# Substitutions in a minibinder against a putative nitroreductase

A lone phenylalanine sat in a loop at the binding site, on a surface otherwise crowded with arginines. That surface belonged to a putative NAD(P)H nitroreductase from Gemmatimonadota, the target of a 65-residue minibinder.

Target sequence: MDAIEAIQRRTSVRRFRPAPVSRESIQRLLDCAVRAPNHKLTEPWRFAVIVGDARSRYAEIRAAHRLKRFSDPRAAEALAGADKVRREAVETPAFVVVMCAVNSDEIIREEDYASAMMATANMMIAAESVGLGTYLRTGGIMREPSLEELVGLADGFRVAGILSLGYPAESEPPRRRRPAEELTRWVADR

Starting binder: NGKKTPGQEAFYKTVVRFYLALKAEAAKISPELAAEVQRAWDRFDDTFDDLYGDEVFSDNVLGDL

In silico complex, binder last:
């Protein structure tokens, strides 16, 4: 698949077919991830792949995190929400947890995080070329101590994103974007 | 911040209580109908999370509203 075509096709996919994603396919995406540019060759990224029965451990982390959204975590609505995200996690064939170094230098730290997100974007684009869909999750779940334990987060690293991965069960229409021309200033005096 | 407003939480609570009641009644009819009610709930929860959930990089939301 052409790279421009893959970029233009990519959407966020929440519903996946039950077919497993092969280790070979995941490794191919990871090989694309490490091609991202990174300042001074810091190689700030680390990856944890969650597949098979380990998804149940992640599902419980998702469920516990969902309960924190509610004032009463024992209420029926909280339990129903937790049940739904638990099922979603076990129905997702694979997750790639992206981690990055947290450098003491603020500029390097910012660039290392940017490099980890470019690595993530490479995986999402590459997934299109092999018929895989992705969904990127960030936010409070990334700071759950149970997730850090599950992925073996090293000292001086943080979770940067959690990428769901599988064959899409549903097609997603392209979302409208403002034309890039409206967001571009050409600086070409001469 | 990504936190739901009180109105959004109240709406979500109302919908989930309705779903639980519907699922219970559907289960008296057949497991297949209860499964359909669950799938409808799952799609609602997906949409609600994409619109109002904290800290997602989803582009599934209706960004042109």
């Amino acid at each position: 698949m052409d790279a421009i075509e893959a970029i233009q096709r990519r959407t966020s996919v929440r519903r996946f077919r039950p077919a497993p994603v092969s280790r070979e396919s995941i490794q191919r995406l990871l090989d694309c991830a490490v091609r991202a540019p990174n300042h001074k060759l810091t190689e700030p990224w680390r990856f944890a792949v969650i597949v098979g029965d380990a998804r149940s451990r992640y599902a419980e982390i998702r469920a516990a995190h969902r309960l924190k959204r509610f004032s009463d975590p024992r209420a029926a609505e909280a339990l129903a929400g937790a049940d739904k995200v638990r099922r979603e996690a076990v129905e997702t064939p694979a997750f790639v947890v992206v981690m990055c170094a947290v450098n003491s230098d603020e500029i390097i730290r910012e660039e290392d995080y940017a490099s980890a997100m470019m690595a993530t974007a490479n995986m999402m684009i590459a997934a299109e070329s092999v018929g895989l869909g992705t969904y990127l999750r960030t936010g409070g779940i990334m700071r759950e101590p149970s997730l850090e334990e599950l992925v073996g987060l090293a000292d001086g690293f943080r979770v940067a994103g959690i990428l769901s991965l599988g064959y899409p069960a549903e097609s997603e229409p392209p979302r409208r974007r403002r034309p890039a021309e409206e967001l571009t200033r050409w600086v070409a005096d001469r | 911040n990504g936190k739901k407003t009180p109105g959004q939480e109240a709406f979500y609570k109302t919908v989930v209580r309705f779903y639980l009641a519907l699922k219970a009644e559907a289960a008296k009819i057949s497991p297949e109908l209860a499964a359909e009610v669950q799938r409808a709930w799952d799609r609602f929860d997906d949409t609600f999370d994409d619109l109002y959930g904290d800290e997602v990089f989803s582009d599934n939301v209706l960004g042109d509203l």

The binder's first helix lay against target Phe70, Ala76 and Glu77. Its second helix turned a run of aspartates toward the target's basic residues, and its C-terminal loop followed target Tyr135 through Gly139. All structures and outcomes here are a model's predictions, plausible but untested by experiment.

## 1. Alanine in place of Asp49

With alanine in place of Asp49 in the second helix, the candidate came out level with the starting design in the prediction. The aspartate had formed salt bridges with target Arg14, Arg66, Arg69 and Arg137, whereas alanine only grazed Arg14. The contacts did not explain this tolerance, although neighbouring aspartates may have supplied enough negative charge. The starting design remained the current lead.

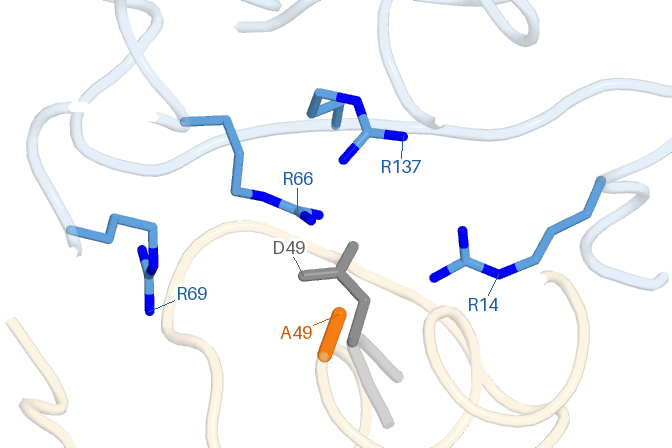
Binder Asp49 (old side chain, gray) and alanine (new, orange), with target Arg14, Arg66, Arg69 and Arg137 in blue. Throughout, dashed lines are the polar contacts of just the one model drawn; the discussion ignores those that don't recur across predictions.

## 2. Tyrosine in place of Glu55

Tyrosine in place of Glu55, in the C-terminal loop, left predicted binding about the same. Glutamate had made a main-chain hydrogen bond with target Thr138 and rested on Gly139; tyrosine simply lay against Thr138. Elsewhere, binder Phe57 lost its backbone bond to target Leu136, while binder Tyr12 gained a hydrogen bond to target Arg66. These changes may have cancelled out, and the substitution was not kept.

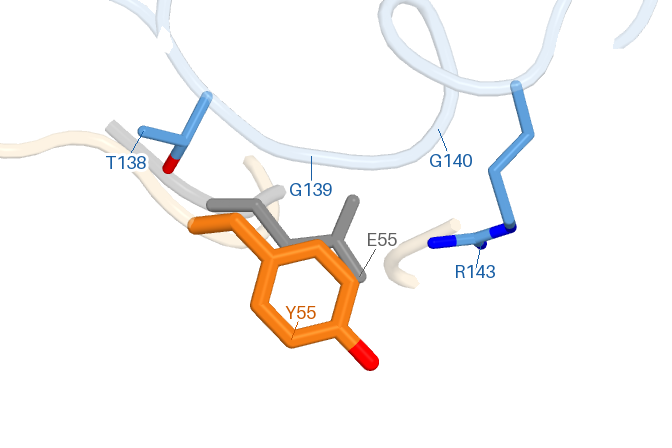
Tyrosine in place of binder Glu55, with target Thr138, Gly139, Gly140 and Arg143.

## 3. Leucine in place of Lys4

The candidate with leucine in place of Lys4, in the N-terminal loop, came out far ahead in the prediction. Lysine had held a positive charge close to target Arg69. Leucine instead nestled against Arg69 and Phe70 and made a main-chain hydrogen bond with Arg69. Binder Lys3 and Glu9 now bonded to the target backbone at Lys68 and Ser71, respectively, and Glu9 also touched Phe70. Exchanging repulsion for a hydrophobic contact probably let this whole end settle. This became the current lead.

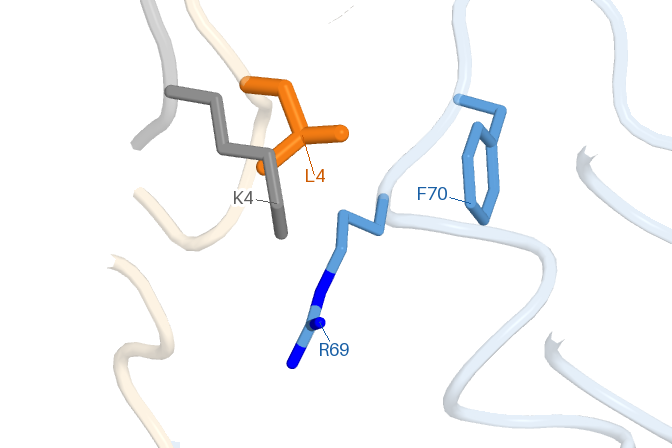
Leucine in place of binder Lys4, beside target Arg69 and Phe70.

## 4. Threonine in place of Val16

Threonine in place of Val16, in the first helix, was expected to give a stronger binder. Valine had touched target Glu77 and Ala80, and threonine kept only Glu77. Meanwhile binder Arg17 gained a salt bridge to Glu77, and binder Trp41 came against target Lys84. Threonine is about the size of valine but carries a hydroxyl, which may be better suited to a charged neighbour. It joined Leu4 in the current lead.

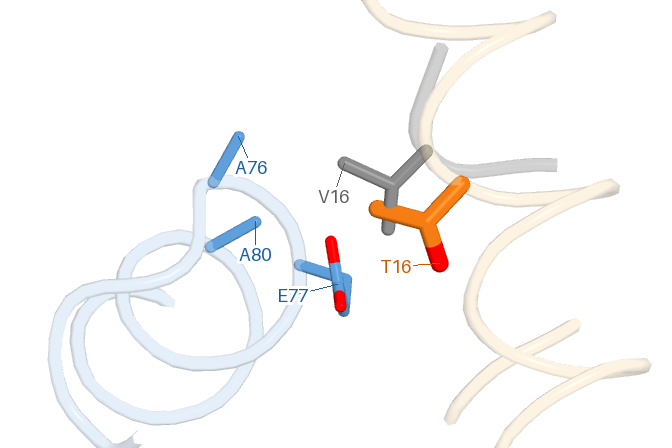
Threonine in place of binder Val16, with target Ala76, Glu77 and Ala80.

## 5. Glycine in place of Tyr12

By the model, glycine in place of Tyr12 in the first helix made binding less likely. The ring had rested on target Phe70 and Glu77, while glycine made no lasting contact, and binder Asp49 also lost its salt bridge to target Arg137. The missing aromatic surface and glycine's poor helix propensity could both have contributed. Tyr12 stayed.

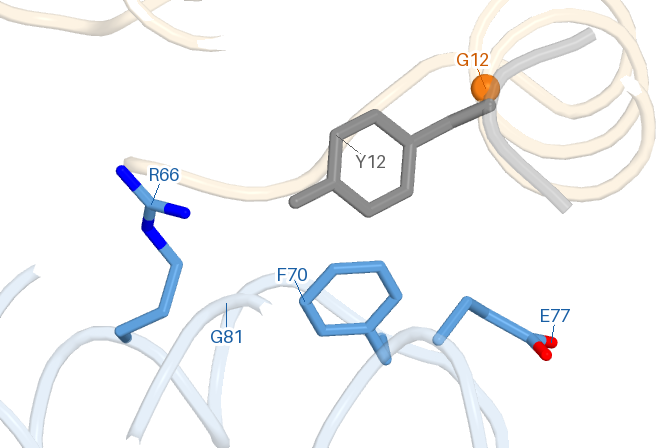
Glycine in place of binder Tyr12, with target Arg66, Phe70, Glu77 and Gly81.

## 6. Asparagine in place of Asp50

Asparagine in place of Asp50, in the second helix, made no appreciable difference to the prediction. The amide preserved the hydrogen bond to target Tyr135 and replaced the salt bridge to Arg14 with a hydrogen bond. A polar group of this shape apparently sufficed without a formal charge. The current lead was unchanged.

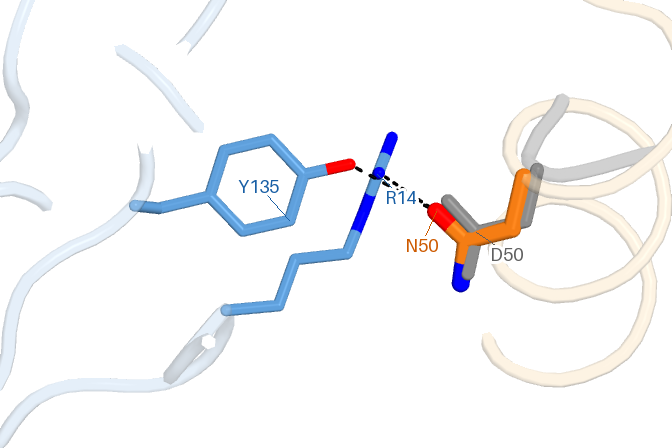
Asparagine in place of binder Asp50, beside target Arg14 and Tyr135.

## 7. Phenylalanine in place of Asp45

Phenylalanine in place of Asp45, in the second helix, put the candidate behind in the prediction. The ring lay against target Gly81, Lys84 and Val85, but the aspartate's salt bridges to Arg66 and Lys84 were gone. Farther away, binder Leu4 lost its backbone bond to target Arg69, and both Leu4 and Glu9 came off target Phe70. The new packing seemed a poor exchange, and Asp45 was retained.

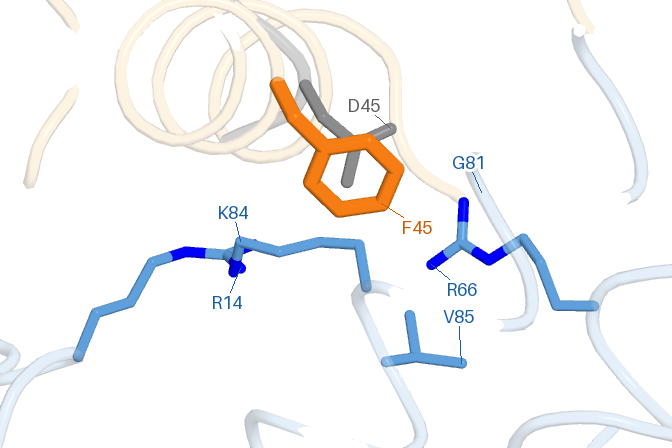
Phenylalanine in place of binder Asp45, with target Arg66, Gly81, Lys84 and Val85.

## 8. Aspartate in place of Glu55

With aspartate in place of Glu55 in the C-terminal loop, the candidate was more likely to bind, by the model. In the current lead, glutamate had paired with target Arg62 and Arg137 and hydrogen-bonded to His65. Aspartate kept the Arg137 salt bridge and the main-chain bond with Thr138, traded Arg62 for Arg69, and tucked against His65 and Ile141. Binder Lys3 and Tyr12 also gained hydrogen bonds, to the target's Phe70 backbone and to Arg66, respectively. The shorter acid may have fitted more snugly. Asp55 was carried forward with Leu4 and Thr16.

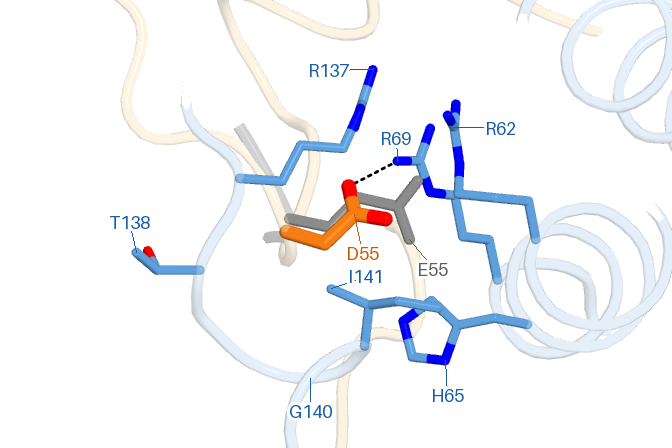
Aspartate in place of binder Glu55, with target Arg62, His65, Arg69, Arg137, Thr138 and Ile141.

## 9. Phenylalanine in place of Gln38

A weaker binder was expected from phenylalanine in place of Gln38, in the second helix. Glutamine had only brushed target Arg87, and the ring made fuller contact with it. However, amid other shifts, binder Tyr12 lost its hydrogen bond to target Arg66 and its contact with Glu77. The added bulk may have altered how the helices sat, so a local gain did not help the whole. The substitution was dropped.

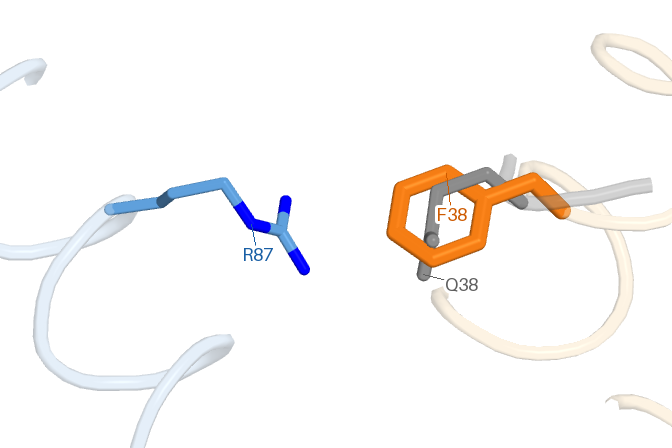
Phenylalanine in place of binder Gln38, beside target Arg87.

## 10. Tryptophan in place of Asp46

Tryptophan in place of Asp46, also in the second helix, came out behind in the prediction. Aspartate had formed salt bridges with target Arg14, Arg15 and Lys84, despite lying near the like-charged Glu88. Tryptophan hydrogen-bonded to Glu88 and leaned on Arg14 and Lys84. Pairing with the basic cluster was probably worth more than relieving that repulsion, and the current lead kept Asp46.

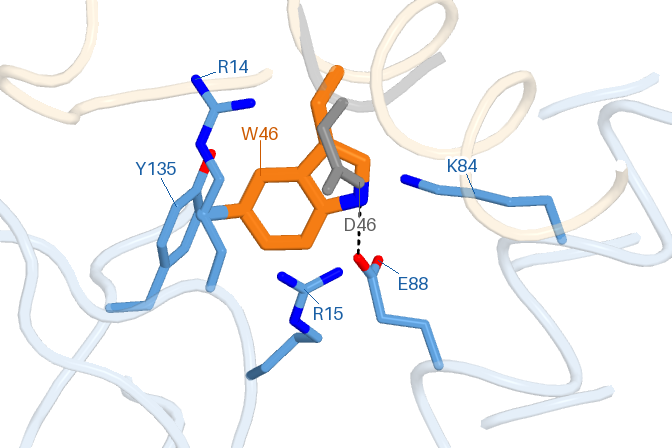
Tryptophan in place of binder Asp46, with target Arg14, Arg15, Lys84 and Glu88.

## 11. Asparagine in place of Arg17

The prediction hardly moved with asparagine in place of Arg17, in the first helix. The salt bridge to target Glu77 disappeared, leaving only glancing contact with Ala76 and Glu77. That bridge had appeared along with Thr16, but it now looked an unlikely explanation for threonine's advantage. Asparagine was not adopted.

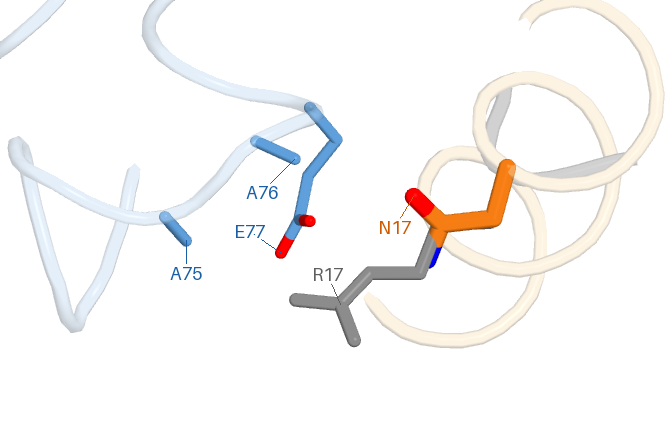
Asparagine in place of binder Arg17, with target Ala75, Ala76 and Glu77.

## 12. Phenylalanine in place of Arg17

Phenylalanine in place of Arg17 left the candidate about as likely to bind as the current lead, by the model. The ring gave up the bridge to target Glu77 and settled on Ala76, which binder Leu20 no longer touched. Position 17 thus seemed permissive, accepting charged, polar and aromatic side chains alike. Arginine remained.

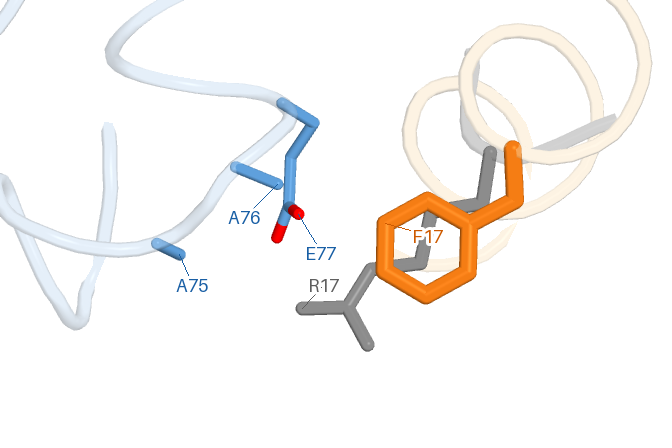
Phenylalanine in place of binder Arg17, with target Ala75, Ala76 and Glu77.

## 13. Serine in place of Asp45

Serine in place of Asp45, in the second helix, was expected to make a much weaker binder. Serine still touched target Lys84 but could not form the salt bridges to Arg66 and Lys84, and binder Lys3 lost its bonds to the target backbone at Lys68 and Phe70. Since both a small polar residue and a large aromatic one had fallen short here, the negative charge was probably what mattered. Serine was discarded.

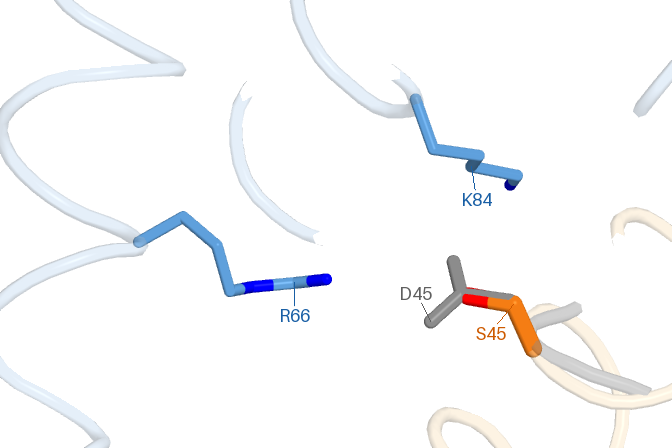
Serine in place of binder Asp45, beside target Arg66 and Lys84.

## 14. Arginine in place of Thr16

With arginine in place of Thr16 in the first helix, the candidate fell far behind in the prediction. Arginine lay against target Glu77, as threonine had, but formed no salt bridge despite the opposite charges. Binder Arg17 lost its own bridge to Glu77, and binder Lys3 and Tyr12 lost hydrogen bonds to the target. A long cation probably crowded a position better suited to a compact residue. Thr16 was kept.

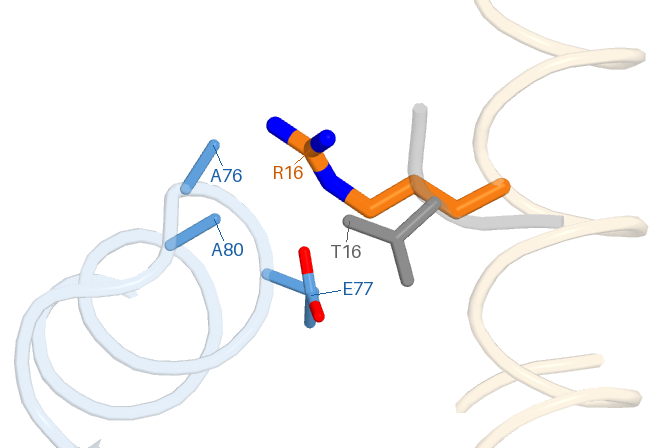
Arginine in place of binder Thr16, with target Ala76, Glu77 and Ala80.

## 15. Leucine in place of Asp55

Leucine in place of Asp55, in the C-terminal loop, lowered the modelled likelihood of binding. It lay against target Tyr135 and Arg137, giving up the salt bridges to Arg69 and Arg137 and the main-chain bond with Thr138. Charge alone seemed an incomplete explanation, since tyrosine had earlier matched glutamate. Aspartate's advantage more likely came from its charge and short reach together, and it stayed in the current lead.

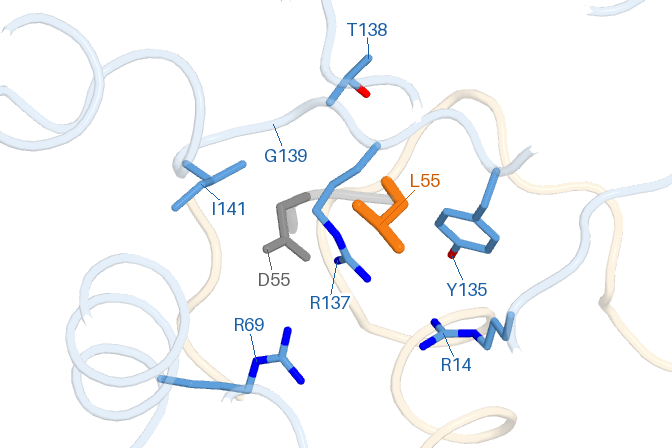
Leucine in place of binder Asp55, with target Arg69, Tyr135, Arg137, Thr138 and Ile141.

## 16. Lysine in place of Leu4

Lysine in place of Leu4 restored the starting residue in the N-terminal loop and came out behind in the prediction. The packing against target Arg69 and Phe70 and the main-chain bond were lost, and a positive charge again sat near Arg69. Binder Lys3 also let go of the target backbone. This supported the reading of candidate 3 in a different background, and Leu4 was retained.

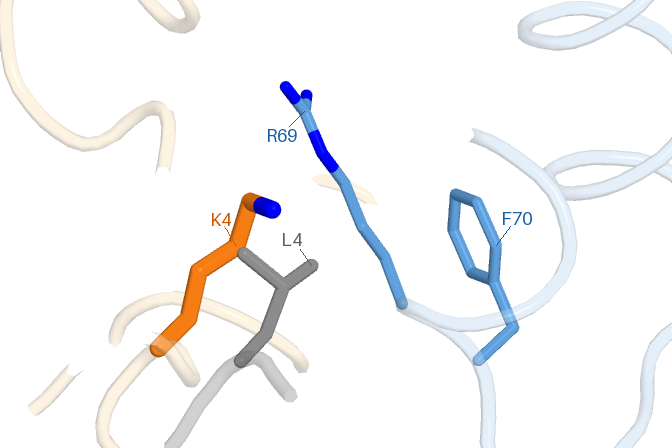
Lysine in place of binder Leu4, beside target Arg69 and Phe70.

## The final design and what the target favored

The best design overall was candidate 8, carrying leucine in place of Lys4, threonine in place of Val16 and aspartate in place of Glu55. It came out far ahead of the starting design in the prediction, and its interface was modelled with confidence.

Final binder: NGKLTPGQEAFYKTVTRFYLALKAEAAKISPELAAEVQRAWDRFDDTFDDLYGDDVFSDNVLGDL

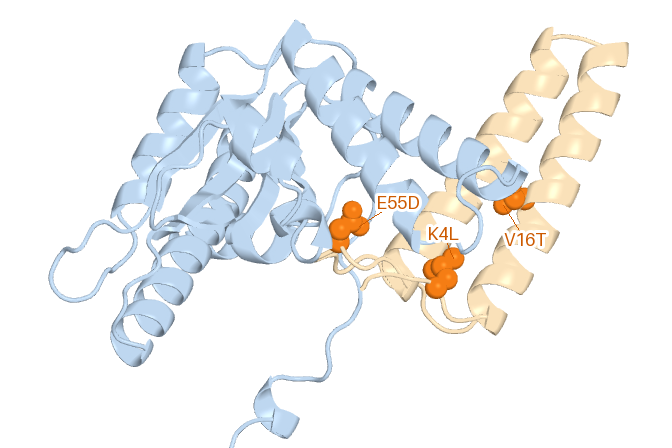
The final complex, with the target in pale blue, the binder in pale orange, and the side chains of binder Leu4, Thr16 and Asp55 as orange spheres.

The predictions favored short acidic side chains at particular points on this basic surface: binder Asp45 against target Arg66 and Lys84, Asp46 against target Arg14, Arg15 and Lys84, and Asp55 against target Arg69 and Arg137. Around target Phe70 they favored hydrophobic and aromatic packing, supplied by binder Leu4 and Tyr12. Beside target Glu77 they preferred a compact polar residue, binder Thr16.

Not every salt bridge appeared essential, since binder positions 17, 49 and 50 each tolerated losing their charge. The binder's loop from Phe57 to Asn60 also contacted the target, but its preferences went untested. The predictions argued against a positive charge at binder position 4, glycine at 12, a long cation at 16, a bulky ring at 38, and neutral replacements for the aspartates at 45, 46 and 55.